Student: A tryptophan sits among arginines and a lysine on a helix of this target, a bacterial GIY-YIG domain-containing protein. How does the antibody Fv meet it?

The target sequence is: MENWFVYIIRCYDNSLYTGSTNNVIRRWNQHKRGEGAKYLKANMPKEMVYVEHCDSRSFACKREYEIKQFSKKKKEALIRFNNA

The starting binder is: VH: QVQLVESGGGVVRPGRSLRLSCAASGFTLSSYAMNWVRQAPGKGLEWVAYIYYKTGNSYYRDSVKGRFTISRDDSKNTLYLQMNSLRTEDTAVYYCARVPDYDEDDDNESDAMAVWGLGTTVTVSS VL: DIVMTQSPLSLSVTPGEPASISCRSSQSIRLLNGATLLDWYLQKPGHSPQLLIYLLSNRYSGVPDRFSGSGSGTEYTLKISRVEAEDVGVYYCMQDLRFPFTFGQGTKLEIK

Modelled complex:
């Protein structure tokens, strides 16, 4: 079983960024350091607000794509449900 | 063999400038994130600045933003802290510090400060 | 900014006895996968700081196994199972989740 994750990061401007990774710590630090996604270079990451485990890279990529299509309201609902 | 040595400290009046140097040996500076950390006399540690090697992105504590600039010269394997408009509250020993070595297979990457210099003293007084 | 608060600020210990130092964060420094971005440092008298523990509980290379880190919620603990004379100094916690990185105010450990 491979450990892949889909995550959502809240930026300081309250926007949301969706990504996937097999190493949550490394990926968070890459984003913090400005190495990661272009969006997060311009919009400083504040907090990882959602993490979902996936059994494979393929499932993570599909799930990432699916969540990226959500409106911000739907992403916020996903975050609240997971935290409730 | 891995070593960091700071220099450039001294006694200056408020409003003046100093440039601190941190000479690295035993490793290539441009392959690691670097920090400056300071310690006022009799006080605790205070993080000052960070530079990320891949991007050159820099981050600062609020009290030094706009006054201090972290930079590096890869040809000299040296990290710098340019300190302008110095204030008495900037009086401290200044350390440079490097993140750990990370193996490709290591899942435990962090921005912990594994290698520290010897420190250089900056005194700002009238 | 994330405030790190240490207790006690000073600790006097008989050699061979355990010691425990607490650190509390003003907000979570935990990634949702469970990782906690908390580090511990020791500054011996007259020396530069040295890394002891990173990511809550991982001992840095060369650190004796009598040092251990743990925590839950926003409370973290450094334990020394049997204090030795060489353990004298000031202990600092630090978070490296977000800039600015912030240290606790320090805990001075002395031998009785």

Tutor: That is target W28, and VL leucines lie against it while VH faces the charged residues nearby. Every complex here is a model, so structures and binding outcomes are computed rather than measured. Numbering runs sequentially along each chain.

Student: What comes of Y to F at position 50 and T to Q at position 55, both in VH?

Tutor: The mutant is predicted to bind far worse. In CDR-H2, Y50 hydrogen-bonds to target R33 and T55 rests against target E35. Phenylalanine lacks the bonding hydroxyl and glutamine is longer than threonine, but the mutant cannot be placed reliably, and either substitution could be responsible.

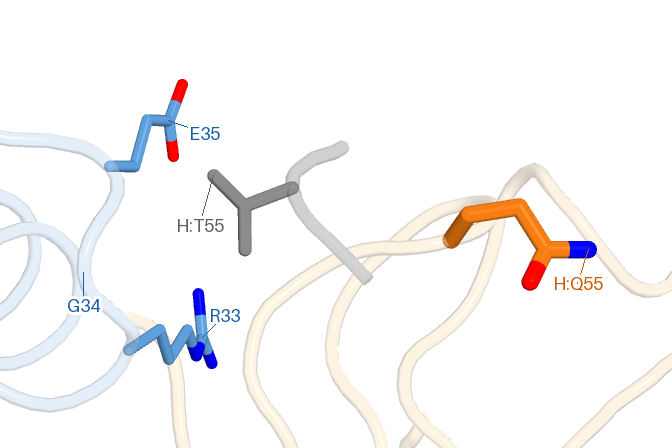
VH T to Q at position 55, overlaid on the parent pose, with the old side chain gray, the new one orange and target R33, G34 and E35 blue. Here and below, any dashes link polar atoms that lie close in one sampled model; the text counts only contacts that most of the models share.

Student: And in VL, R to Y at position 98 with F to D at position 101?

Tutor: Predicted affinity is much lower. In CDR-L3, R98 hydrogen-bonds to the backbone of target K46, and F101 lies against target K32. No dependable arrangement emerges for the mutant, so losing the arginine's bond or the aromatic surface remains only a possible cause.

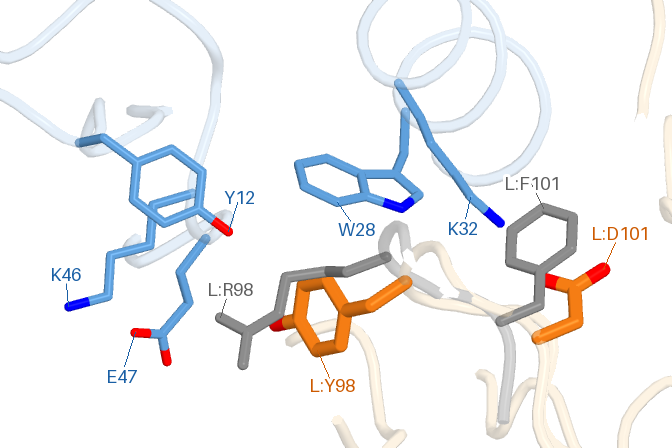
VL R to Y at position 98 and F to D at position 101, near target W28, K32 and K46.

Student: What about VH D to R at position 111 with VL R to L at position 98?

Tutor: The predicted effect is strongly negative. D111 in CDR-H3 forms salt bridges with target K32 and R33, which an arginine would probably repel. Leucine also cannot supply a side-chain hydrogen bond to target K46. The new contacts are uncertain, and the two effects cannot be separated.

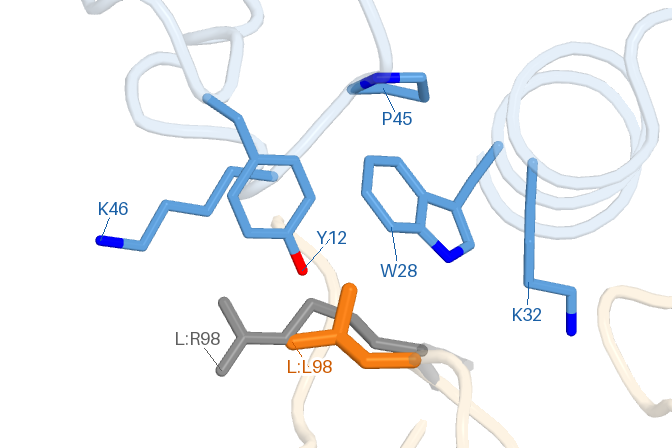
VL R to L at position 98, overlaid on the parent pose near target W28, K32 and K46.

Student: How does VH T to Q at position 55 fare alone?

Tutor: It is a far poorer predicted binder, with no settled position on the target. This substitution therefore does harm even with VH Y50 intact. Compact threonine may fit beside target E35 where the longer glutamine does not.

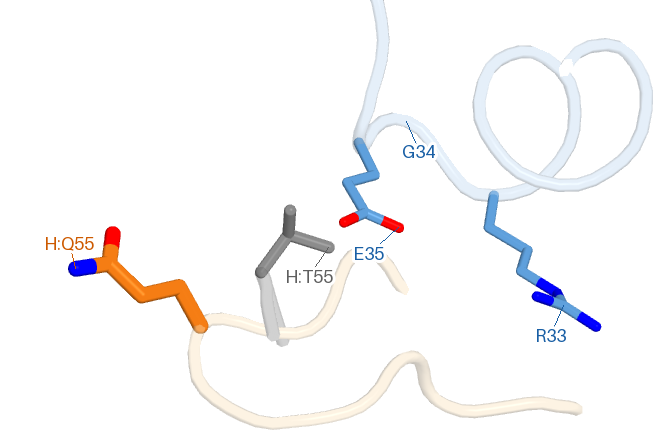
VH T to Q at position 55, overlaid on the parent pose beside target R33, G34 and E35.

Student: Suppose VH has D to S at position 107, and VL has F to Q at position 99?

Tutor: That pair is predicted to be highly deleterious. VH D107 hydrogen-bonds to target N23, while VL F99 leans on target K32. Serine might fall short of that bond, and glutamine offers no ring, but the modelled complex is too uncertain to distinguish these explanations.

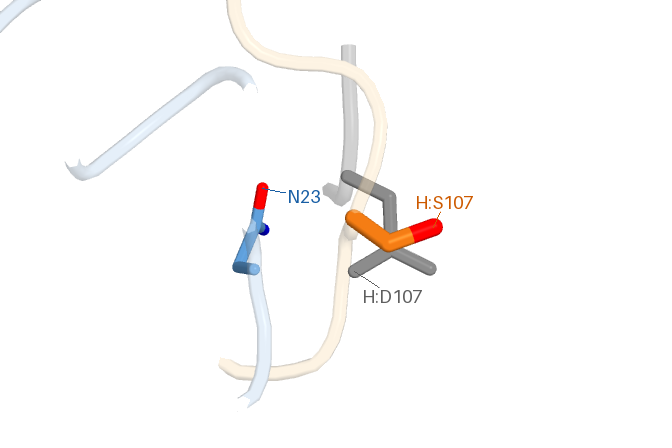
VH D to S at position 107, beside target N23.

Student: What does D to I at position 111 of VH do?

Tutor: Predicted affinity is far lower, and the binding geometry is unresolved. Isoleucine cannot replace the salt bridges to target K32 and R33. This suggests that removing the negative charge is costly even without reversing it, although the branched shape could also matter.

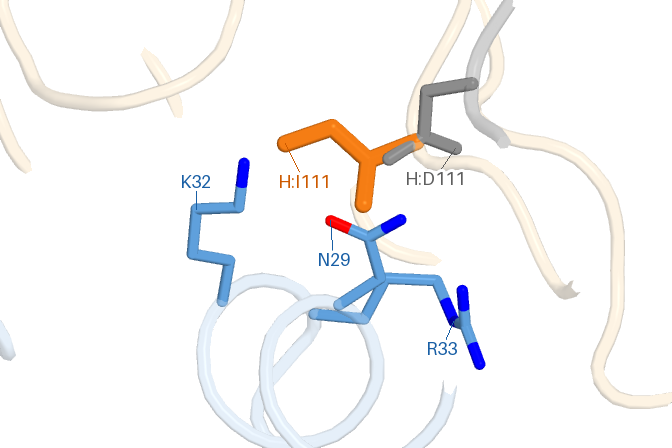
VH D to I at position 111, with target N29, K32 and R33.

Student: And L to I at position 31 of VL?

Tutor: It is predicted to be roughly neutral. This CDR-L1 leucine touches target V24, I25 and W28. Isoleucine keeps the latter two and trades V24 for target M48, while VL L55 loses contact with target I25. The hydrophobic patch seems to accept either isomer. The starting design remains the parent sequence.

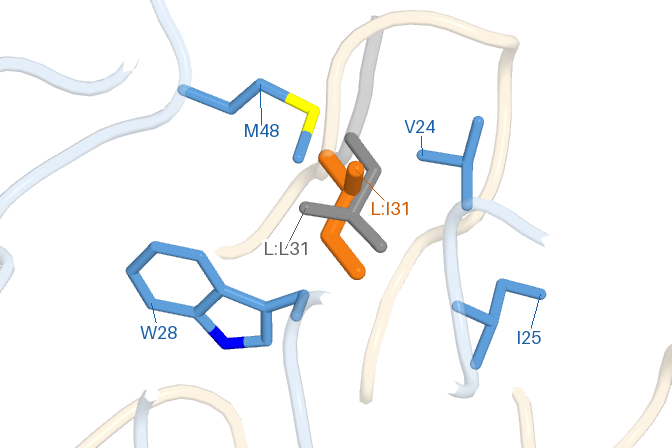
VL L to I at position 31, among target V24, I25, W28 and M48.

Student: What happens with F to N at position 99 of VL?

Tutor: The mutant is predicted to bind worse. The phenylalanine lies against target K32, plausibly along the lysine's hydrocarbon stem. A small, polar asparagine would cover that surface poorly, though its own contacts cannot be assigned with confidence.

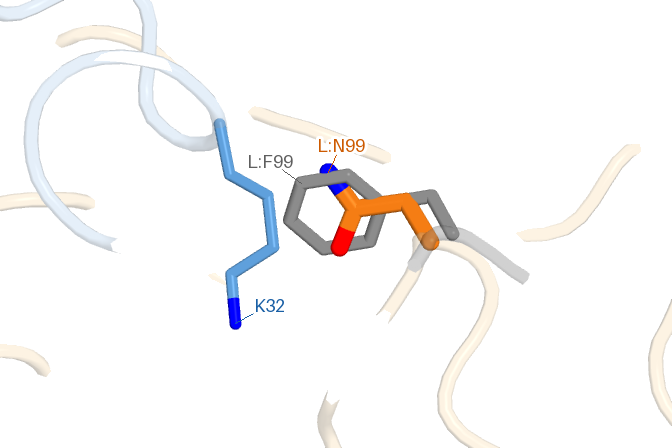
VL F to N at position 99, next to target K32.

Student: And R to S at position 98 of VL?

Tutor: This is a much poorer predicted binder, without a trustworthy placement. Serine is probably too short to lie along target K46 and reach its backbone as arginine does. Here the loss belongs to position 98 alone, which the tyrosine and leucine mutants could not establish.

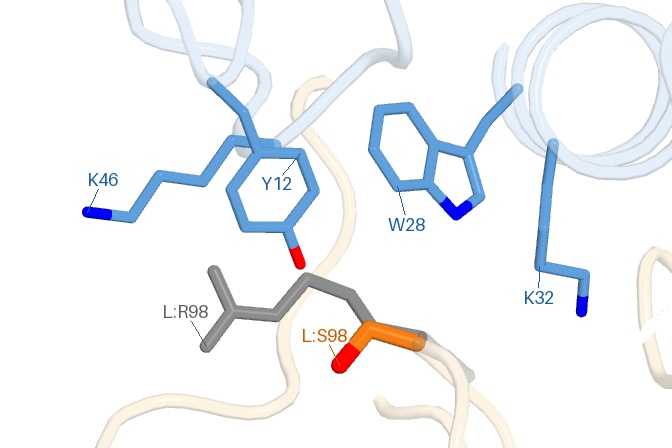
VL R to S at position 98, overlaid on the parent pose near target Y12, W28, K32 and K46.

Student: How about D to E at position 107 and E to D at position 109, both in VH?

Tutor: The predicted effect is positive, and this mutant becomes the parent sequence. VH E107 only grazes target N23 and I25, giving up the hydrogen bond to N23. At VH position 109, the salt bridge moves from target R26 to R33, while the aspartate still touches R26 and keeps the backbone hydrogen bond to target N29. Net charge is unchanged, so better placement of an acid may explain the gain, though neither substitution is tested alone.

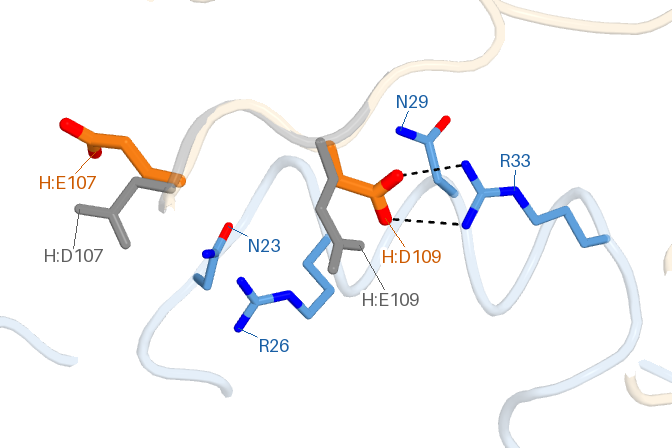
VH D to E at position 107 and E to D at position 109, with target N23, R26, N29 and R33.

Student: What follows from K to N at position 54 of VH?

Tutor: It is predicted to bind far worse than the new parent sequence. K54 in CDR-H2 makes a salt bridge with target E35. The mutant has no reliable pose, but a shorter, uncharged asparagine would presumably forfeit that attraction.

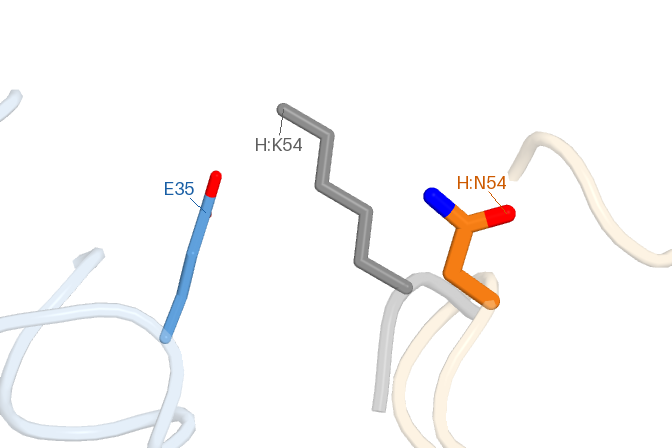
VH K to N at position 54, overlaid on the parent pose beside target E35.

Student: And L to P at position 32 of VL?

Tutor: Predicted affinity is much higher, so the proline is carried forward. The CDR-L1 leucine sits against target V49, Y50 and V51 on a strand. Proline keeps these contacts and adds target M48. Its ring restricts the backbone, which may hold the loop in a shape that fits the strand closely.

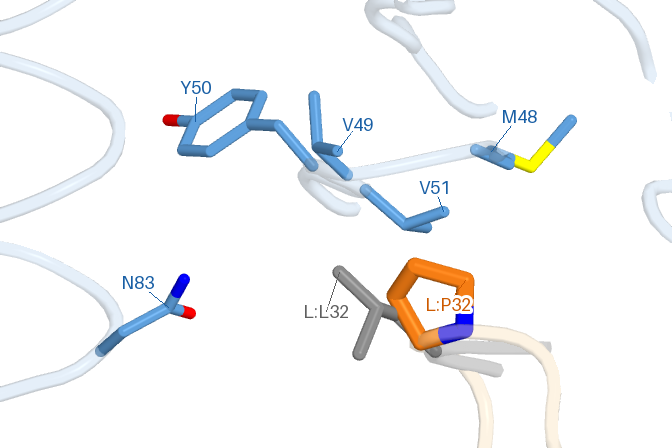
VL L to P at position 32, against target M48, V49, Y50 and V51.

Student: Take VH Y to H at position 32, D to S at position 106 and S to T at position 110, plus VL D to N at position 96. What then?

Tutor: Together they are predicted to be beneficial, and all enter the parent sequence. Before and after, VH position 32 in CDR-H1 has no persistent target contact, VH 106 skims target N23, and VH 110 brushes target N29 and R33. VL N96 retains the backbone hydrogen bond to target K32. These contacts do not explain the gain or single out its source.

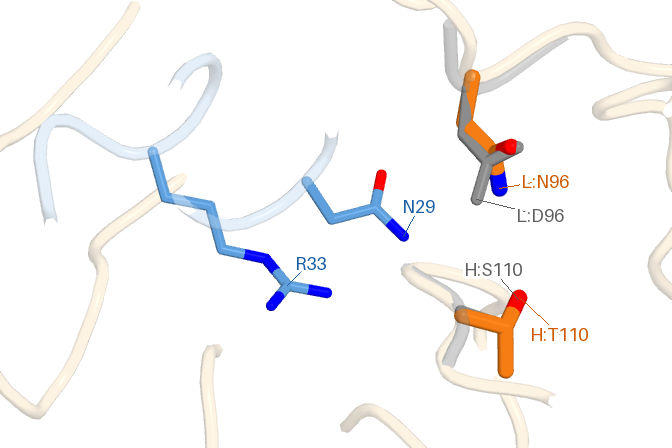
VL D to N at position 96 and VH S to T at position 110, with target N29 and R33.

Student: What of Y to R at position 50 and D to F at position 111, both in VH?

Tutor: The predicted effect is sharply negative, and no clear binding mode emerges. Both original residues engage target R33, and VH D111 also pairs with target K32. Adding a positive charge while removing a negative one probably suits this basic patch badly, but each substitution's share is unknown.

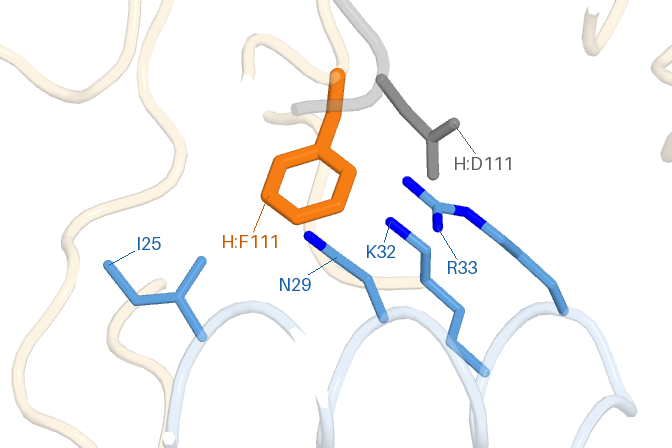
VH D to F at position 111, overlaid on the parent pose near target I25, N29, K32 and R33.

Student: And T to S at position 110 of VH, restoring the serine?

Tutor: That mutant is a far poorer predicted binder. Either residue makes only glancing contact with target N29 and R33, so the contacts offer no explanation. Threonine matters in this background, perhaps because its extra methyl group steadies CDR-H3, and it stays.

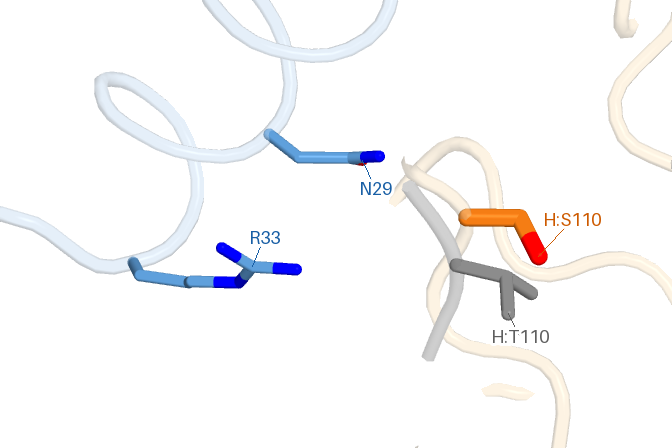
VH T to S at position 110, near target N29 and R33.

Student: What about VH N to S at position 57 with VL P to L at position 32?

Tutor: Predicted affinity is lower. VH N57 hydrogen-bonds to the backbone of target R33, which serine scarcely reaches. VL L32 keeps target V49, Y50 and V51 but loses M48. Elsewhere, VL L31 gains contact with target V24, and VL L55 loses target I25. Both the missing bond and the altered packing could contribute, and neither substitution is kept.

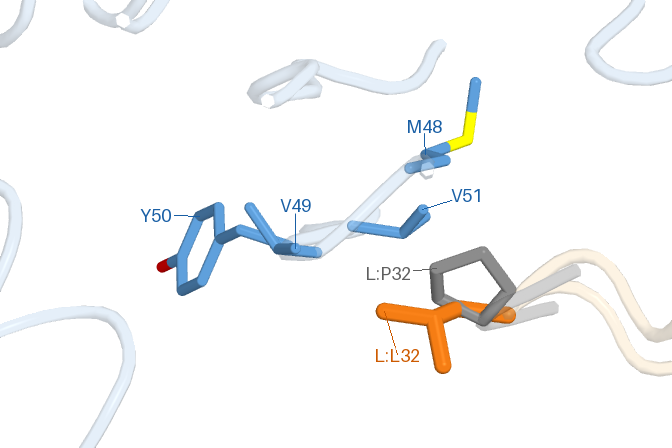
VL P to L at position 32, against target M48, V49, Y50 and V51.

Student: Which design comes out best overall?

Tutor: It is the current parent sequence: VH: QVQLVESGGGVVRPGRSLRLSCAASGFTLSSHAMNWVRQAPGKGLEWVAYIYYKTGNSYYRDSVKGRFTISRDDSKNTLYLQMNSLRTEDTAVYYCARVPDYDEDSENDTDAMAVWGLGTTVTVSS VL: DIVMTQSPLSLSVTPGEPASISCRSSQSIRLPNGATLLDWYLQKPGHSPQLLIYLLSNRYSGVPDRFSGSGSGTEYTLKISRVEAEDVGVYYCMQNLRFPFTFGQGTKLEIK

It carries VH H32, S106, E107, D109 and T110, with VL P32 and N96. It is predicted to bind far better than the starting design, and its interface is modelled with confidence.

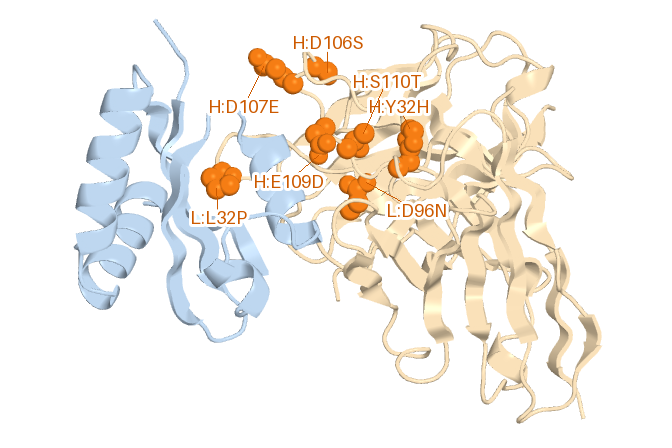
The whole final complex, with the target pale blue, the binder pale orange and side chains that differ from the start as orange spheres.

Student: So what does this target want from a binder?

Tutor: The predictions favor matched charges from VH: aspartate at 111 for target K32 and R33, and lysine at 54 for target E35, with a compact threonine at 55. Aspartate at VH 109 also reaches target R33, though it is favored only as part of a pair with VH E107. VH Y50, Y52, N57 and Y59 add hydrogen bonds around target R33 and E35, and threonine is preferred to serine at VH 110 despite its slight contact.

From VL, they favor leucine or isoleucine at 31 against target I25 and W28, proline at 32 against the strand, and arginine at 98 reaching target K46. VL L97 meets target W28, while phenylalanines at VL 99 and 101 flank target K32, with direct evidence only for 99.

They argue against hydrophobic or positive residues at VH 111, losing the charge at VH 54, glutamine at VH 55, and small polar replacements at VL 98 and 99.